Designing a minibinder against a YlbF family regulator

How can a small protein grip a surface that is partly greasy helix and partly extended, polar backbone? This site on the YlbF family regulator from Clostridiales bacterium offers nonpolar side chains to cover, but charged groups and a strand edge lie close by, and these need new partners if they lose their water.

The target sequence is: MAKQRDEFQYAKELGKALASSEELKRLRNAQAELELDKEAAKLYKEQKTGIVPADEETIKGSPVVAELVSAEEGFKGLLKTINGIIGFYVTGEEKIEIGDSGYSGCSGCGMSP

The starting binder, 69 residues long, is: SSAYKNIRIIYLPDVDEYLIIAYLPNGNIIGFAIARSAKSAKRLAKKLAKLRKKYLKKHGLPDDADDDD

Predicted complex (target, then binder):
């Protein structure tokens, strides 16, 4: 135990913070509501398996599915922000991102009109 | 209301840096900026607010879903 990897210790602390985040709490609540609503659960699974298209009209027709999709996007947004912070310390570059910045290209998001 | 209601600037004293976060009206994070000074943080917050507004319009999202007068 003479050499501990600080990265792993900080990753554990980050994991604990994420576990108590409002974004994860919202996601957990949305998942619980989905489990209580058989029609929403069916729709969500059909959407994920490609049986039903994942379009906005279908999603808006189920408030429970809409909330779950929104909560998933919220947690992904938090993770993208954390990943951006990590990248800032690795590269030292000031950063500004909006929208879907999670695609594989690191050379700019291309969302700026 | 007239300020950056859906933009939050967080000062990180341990590293003397600023994290700027942009939110949807529903509370979801949709963007961020990171700056090394208060002056840059203010500039990036303004830019991020403009980008947020453009994003909402581009995707047909409501830009006035919360109490914003």
């Amino acid at each position: 135990m003479a050499k501990q990897r600080d990265e792993f210790q900080y990753a554990k602390e980050l994991g604990k913070a994420l576990a108590s985040s409002e974004e994860l709490k919202r996601l957990r609540n949305a998942q619980a509501e989905l489990e209580l609503d058989k029609e929403a659960a069916k729709l969500y699974k059909e959407q994920k398996t490609g049986i039903v298209p994942a379009d906005e009209e279908t999603i808006k027709g189920s408030p429970v599915v809409a909330e779950l999709v929104s909560a998933e996007e919220g947690f992904k947004g938090l993770l993208k922000t954390i990943n951006g912070i990590i990248g800032f310390y690795v590269t030292g570059e000031e950063k500004i991102e909006i929208g879907d910045s999670g695609y594989s290209g690191c050379s700019g998001c291309g969302m700026s009109p | 209301s007239s300020a950056y209601k859906n933009i939050r600037i967080i000062y990180l004293p341990d590293v003397d840096e600023y994290l700027i976060i942009a939110y949807l009206p529903n509370g979801n994070i949709i963007g961020f900026a990171i700056a090394r000074s208060a002056k840059s943080a203010k500039r990036l917050a303004k830019k991020l607010a403009k980008l947020r507004k453009k994003y909402l319009k581009k995707h047909g999202l409501p830009d006035d879903a919360d109490d914003d007068d």

Nothing here is measured in a lab: structures and outcomes alike are computed predictions. At the start, the binder's third strand pairs with the target's backbone from Lys95 to Gly99, its helix sits beside that pairing, and its second strand and loops meet the target's helical surface. A script chooses the swaps. Each variant is made from and compared with the template, the best design so far, and its swaps are carried forward only if it becomes the new template.

Problem: What does N26D/F32H/I34V/K58L do, spread over a loop, the third strand and the helix?

Solution: It is predicted to be tolerated, with about the same binding, and the template stays. Binder His32 keeps most of the phenylalanine's contacts, apart from target Lys95. Val34 still covers target Ile85 and Phe88 but loses its backbone hydrogen bond, and Asp26 gives up the bond to target Ser70. Leu58 makes no lasting contact, while Leu19 gains target Thr81, perhaps offsetting the losses.

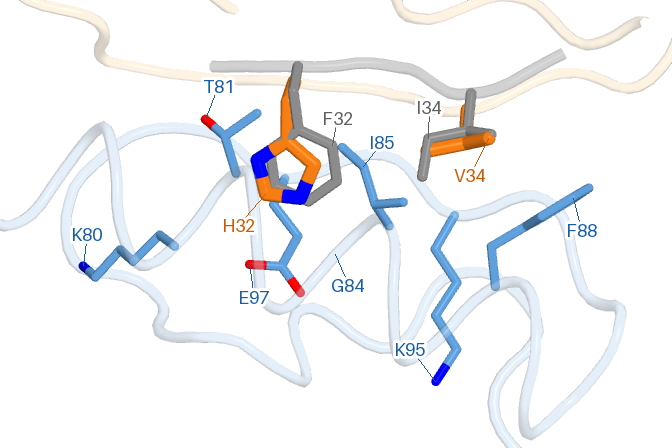
F32H and I34V near target Thr81, Ile85, Phe88 and Glu97, with old side chains gray, new ones orange and target residues blue. These views use one predicted model apiece and draw its polar contacts as dashes; some don't hold up in repeat predictions, and the text doesn't count them.

Problem: How does R36S, in the loop after the third strand, fare?

Solution: It is predicted to impair binding. Binder Arg36 lies against target Phe88 and Glu94 and hydrogen-bonds to the backbone of target Gly92. Serine is probably too short to do the same, though the variant cannot be placed reliably.

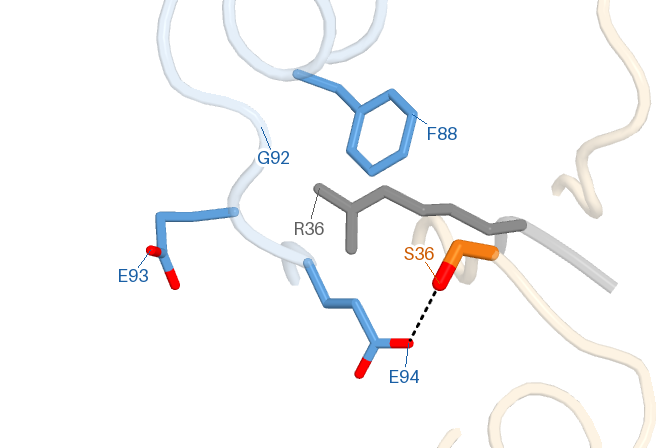
R36S beside target Phe88, Gly92 and Glu94.

Problem: Does trimming one carbon from a loop side chain, with I29V, matter?

Solution: Yes, this is a poorer predicted binder. Binder Ile29 rests on target Gly77 and Leu78. Glycine leaves a hollow on a helix surface, which valine may fill less well, but the new arrangement is uncertain.

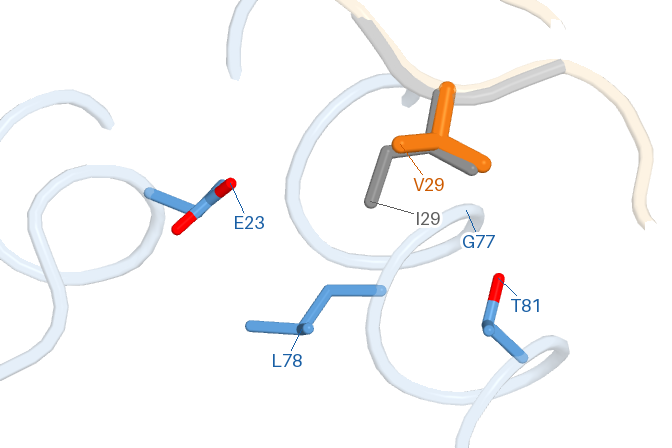
I29V facing target Gly77, Leu78 and Thr81.

Problem: What follows from A22V/I34F/L48F/Y55L, which redistributes bulk across the sheet and helix?

Solution: The variant comes out far behind in the prediction, with no dependable placement. In the template, Ile34 meets target Ile85 and Phe88, Leu48 meets target Ile96, and Tyr55 covers target Ile98, which Ala22 only grazes. The new rings may crowd these spots, although no single swap can be blamed.

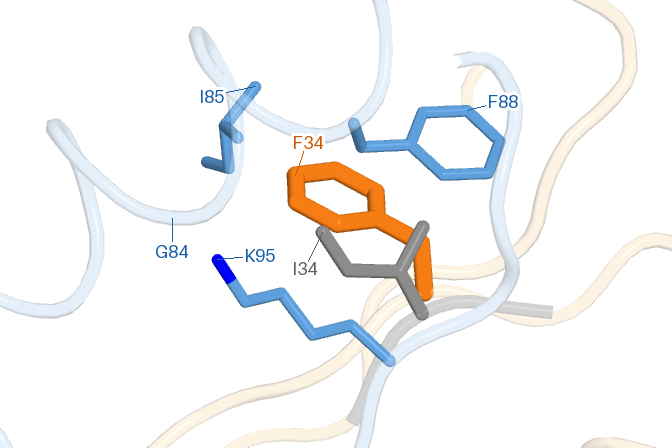
I34F near target Ile85, Phe88 and Lys95, with the variant laid onto the template's pose.

Problem: What happens when L19E puts a charge on the second strand?

Solution: The swap is predicted to diminish binding. Binder Leu19 sits against target Ile85. The glutamate's position is unresolved, but a carboxylate here would probably shed water without finding a polar partner.

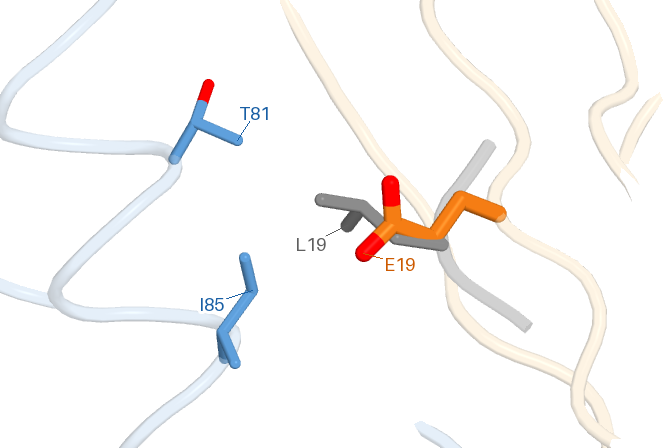
L19E opposite target Thr81 and Ile85.

Problem: How does N28Y/K47M, with one swap in a loop and one in the helix, compare?

Solution: It is predicted to be damaging, and how it docks is unclear. Binder Asn28 hydrogen-bonds to target Arg26 and Ser70 while nestling against target Gly74, a role for which tyrosine may be too large. Replacing Lys47, which leans on target Ile96, could also contribute.

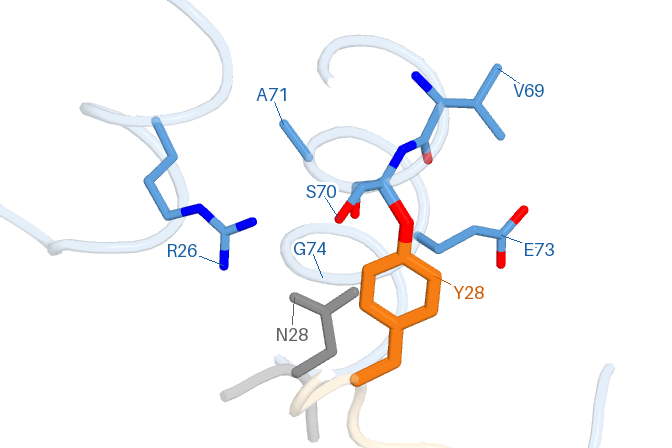
N28Y among target Arg26, Ser70 and Gly74.

Problem: What is the effect of V15K/I34V/R36K/S40E, which touches loops, sheet and helix?

Solution: This is a much poorer predicted binder, lacking a convincing bound structure. Binder Ser40 hydrogen-bonds to target Glu94, which a glutamate might repel. Lysine may also substitute badly for Val15 against target Tyr89, or for Arg36 at target Gly92. I34V, already seen in a tolerated set, is a less likely cause.

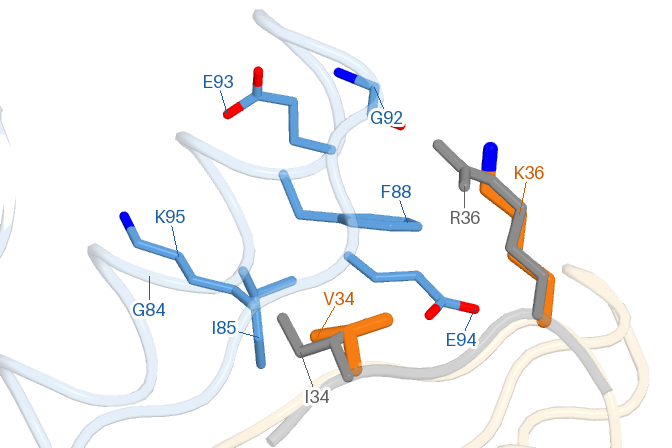
I34V and R36K near target Ile85, Phe88, Gly92 and Glu94, overlaid on the template's pose.

Problem: What does shortening a helix side chain with L44A do?

Solution: It comes out behind in the prediction. Binder Leu44 only brushes target Glu94, Lys95 and Ile96, and the variant's contacts are uncertain, so the interface explains little. Leucine may help brace the binder's helix against its own sheet.

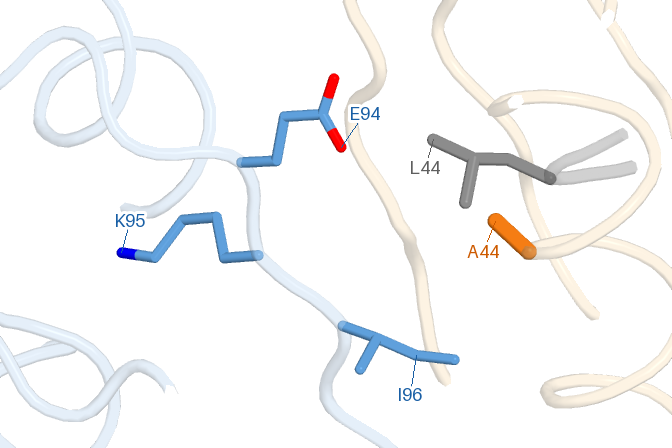
L44A alongside target Glu94, Lys95 and Ile96.

Problem: How does N28L/K54R/Y55R/K58G, in a loop and the late part of the helix, turn out?

Solution: It is predicted to impair binding severely, and no clear docking emerges. A leucine side chain cannot form the hydrogen bonds of binder Asn28, and arginine replaces the Tyr55 ring that covers target Ile98 and Gly99. Neither lysine holds the target, though Gly58 might loosen the binder's helix.

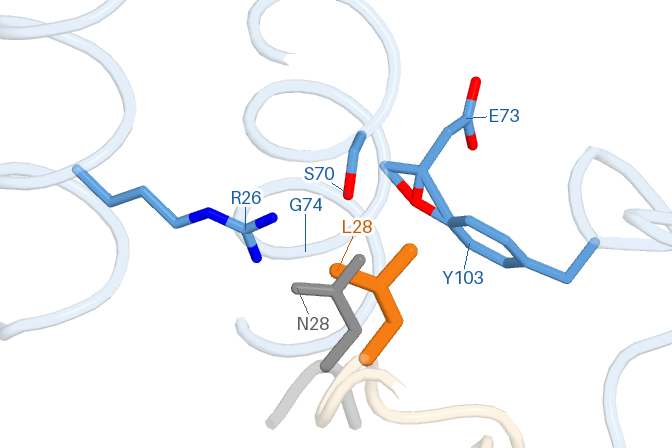
N28L near target Arg26, Ser70 and Gly74.

Problem: What comes of E17L/L44M, in the second strand and the helix?

Solution: The pair is predicted to improve binding and becomes the template. Binder Leu17 keeps contact with target Phe88 but gives up the glutamate's hold on target Tyr89. Met44 settles against target Glu94, which leucine only skims, while Leu19 gains target Thr81 and Ile34 gains target Gly84. Closer packing may outweigh the lost hydrogen bond, but neither swap is tested alone.

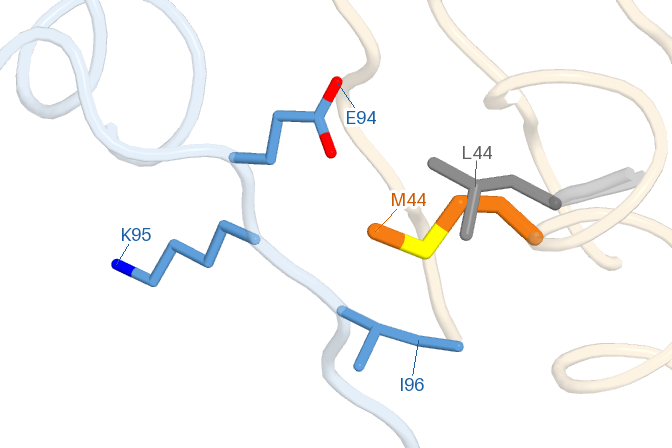
L44M alongside target Glu94, Lys95 and Ile96.

Problem: Where does I29T/I30D/A35Y/R52T, mostly in and around the third strand, leave the design?

Solution: It falls far behind in the prediction, without a trustworthy placement. Binder Ile29 covers target Gly77 and Leu78, and Ile30 covers target Ile98, so polar replacements plausibly undo nonpolar packing. Ala35 and Arg52 scarcely reach the target, yet their swaps may count too.

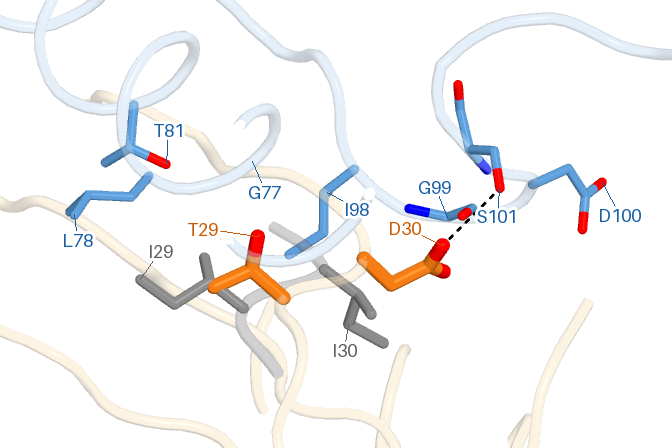
I29T and I30D near target Gly77, Leu78, Ile98 and Gly99.

Problem: What happens when V15S brings a hydroxyl to the loop before the second strand?

Solution: The swap is predicted to boost binding and joins the template. Like valine, binder Ser15 lies against target Tyr89, but it also hydrogen-bonds to it, which likely explains the gain. Binder Arg36 picks up packing against target Gly92 as well.

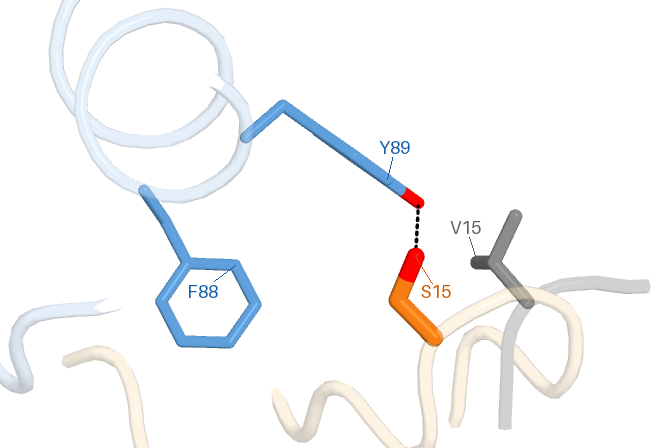
V15S beside target Phe88 and Tyr89.

Problem: How does I29S/K58I, a loop hydroxyl paired with a nonpolar helix swap, perform?

Solution: It is a poorer predicted binder. Where binder Ile29 sits firmly on the target helix, Ser29 merely grazes it between Glu73 and Thr81. Binder position 58 has no lasting contact either way. Together with I29V, this suggests that position 29 needs nonpolar reach.

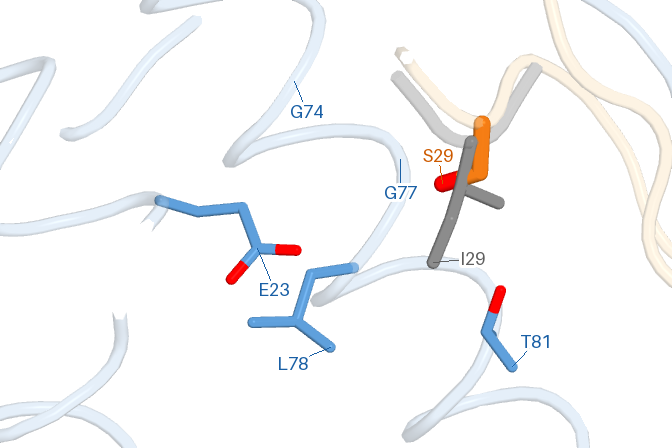
I29S facing target Gly74, Gly77, Leu78 and Thr81.

Problem: What do the loop swaps D14E/R36L do?

Solution: They are predicted to be very damaging, leaving the bound arrangement in doubt. Binder Asp14 has no consistent partner in this template, whereas Arg36 engages target Phe88, Gly92 and Glu94. Leucine's side chain cannot hydrogen-bond, and in light of R36S, losing arginine is the likelier cause.

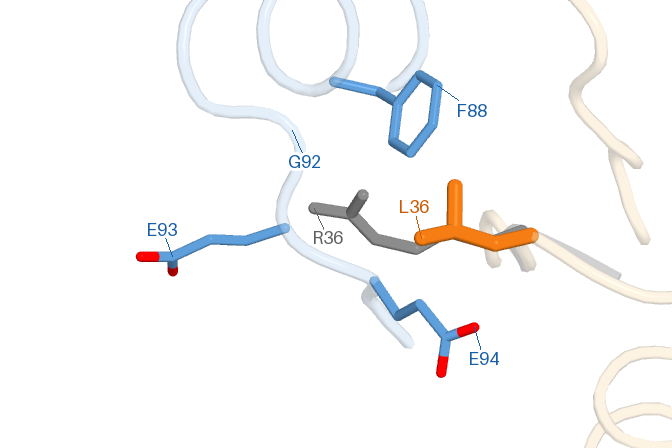
R36L near target Phe88, Gly92 and Glu94, superimposed on the template's pose.

Problem: Does removing a loop side chain with N26G matter?

Solution: Predicted binding is essentially unchanged, and the template stays. Binder Asn26 hydrogen-bonds to target Ser70, while glycine makes no persistent contact. That bond seems dispensable, perhaps because binder Asn28 also engages the same serine.

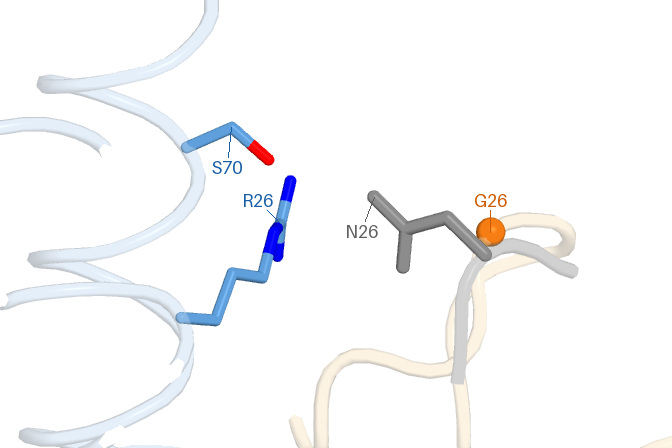
N26G near target Arg26 and Ser70.

Problem: What results from L12M/L17S/I34L/G60K, across the sheet and in the loop after the helix?

Solution: The set is predicted to be advantageous and becomes the template. Binder Met12 reaches target Phe88 and Tyr89, where leucine has no stable contact. Ser17 still touches target Phe88, Leu34 preserves the isoleucine's contacts, and Lys60 finds no regular partner. Some packing on target Thr81, Gly92 and Ile96 is lost elsewhere. Flexible methionine against aromatic rings is a plausible source of the gain, but its share is not isolated.

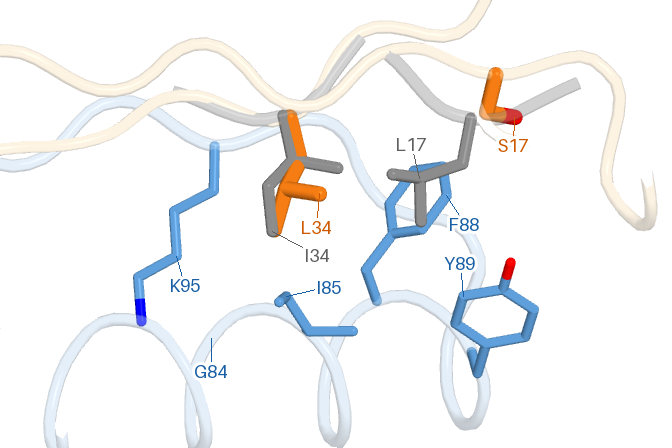
I34L and L17S near target Gly84, Ile85, Phe88 and Tyr89.

Problem: How does N28K/I29V/I30E/L51P, which rewrites the entry to the third strand and one helix position, fare?

Solution: It is predicted to diminish binding greatly. Binder Lys28 loses the hydrogen bonds to target Arg26 and Ser70, Asn26 also lets go, and Val29 slips off target Gly77. Glu30 keeps the backbone bond to target Gly99 but no longer covers target Ile98, which Pro51 hardly reaches. Proline may also distort the helix. New contacts from binder Ile21 to target Thr81 and binder Met44 to target Ile96 evidently do not compensate.

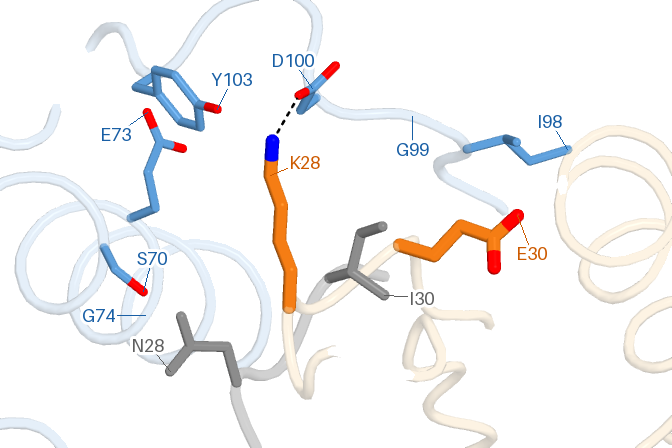
N28K and I30E near target Ser70, Glu73, Ile98 and Asp100.

Problem: What does S17E/G31V/S40E/K42E do, adding negative charge and enlarging a third-strand residue?

Solution: This is a far poorer predicted binder, with no reliable fit to inspect. Binder Gly31 skims target Glu97 and Ile98, where valine may lack room. Glu40 replaces a hydrogen-bond partner of target Glu94 with a like charge, and Glu17 returns an acid to the vicinity of target Phe88. Binder Lys42 has no firm contact to lose. These effects cannot be separated.

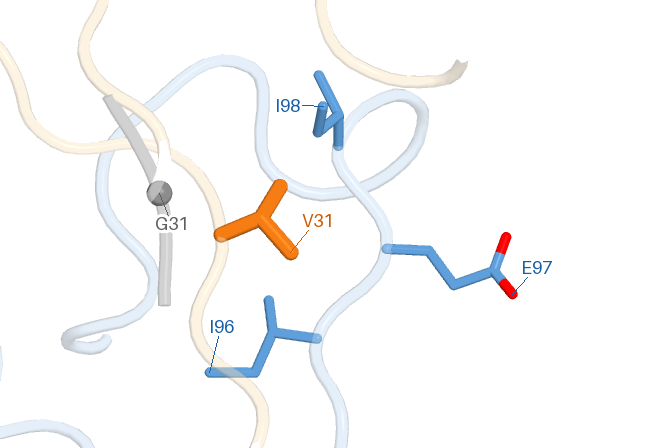
G31V beside target Ile96, Glu97 and Ile98.

The best design overall carries L12M/V15S/L17S/I34L/L44M/G60K, with position 17 passing from glutamate through leucine to serine, and it comes out far ahead of the start in the prediction.

Its sequence is: SSAYKNIRIIYMPDSDSYLIIAYLPNGNIIGFALARSAKSAKRMAKKLAKLRKKYLKKHKLPDDADDDD

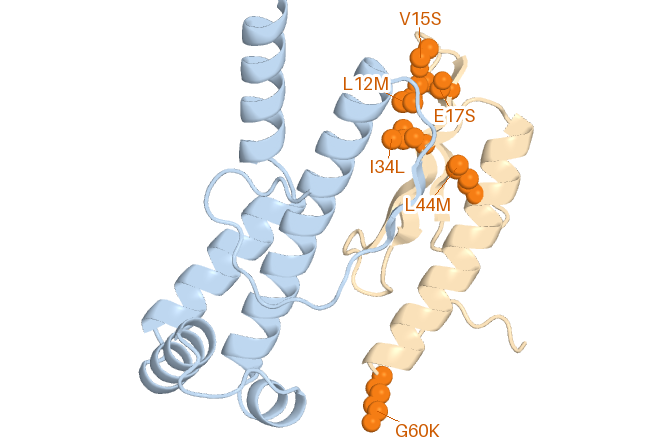
The final complex, with the target pale blue, the binder pale orange and side chains that differ from the start as orange spheres.

The predictions favor a binder whose third strand pairs with target Lys95, Glu97 and Gly99 through the backbone at positions 34, 32 and 30. Around that pairing they favor nonpolar cover: Leu19 and an aliphatic residue at 34 on target Ile85, a ring at 32 over target Thr81, Ile29 at target Gly77, and Ile30, Leu48 and Leu51 over target Ile96 and Ile98. A long side chain suits binder position 44.

At the edges, they favor Arg36 reaching target Gly92, Ser15 bonding to target Tyr89 and, on the evidence of combined swaps only, Met12 against the target's aromatic pair, Asn28 at target Arg26 and Ser70, and Ser40 at target Glu94. Binder Asn26 appears optional. They disfavor shortening binder Ile29 or position 44, replacing Arg36, and putting an acid at 19. Less certainly, they also argue against acids at 30 or 40, extra bulk at 31 or 34, and proline in the helix.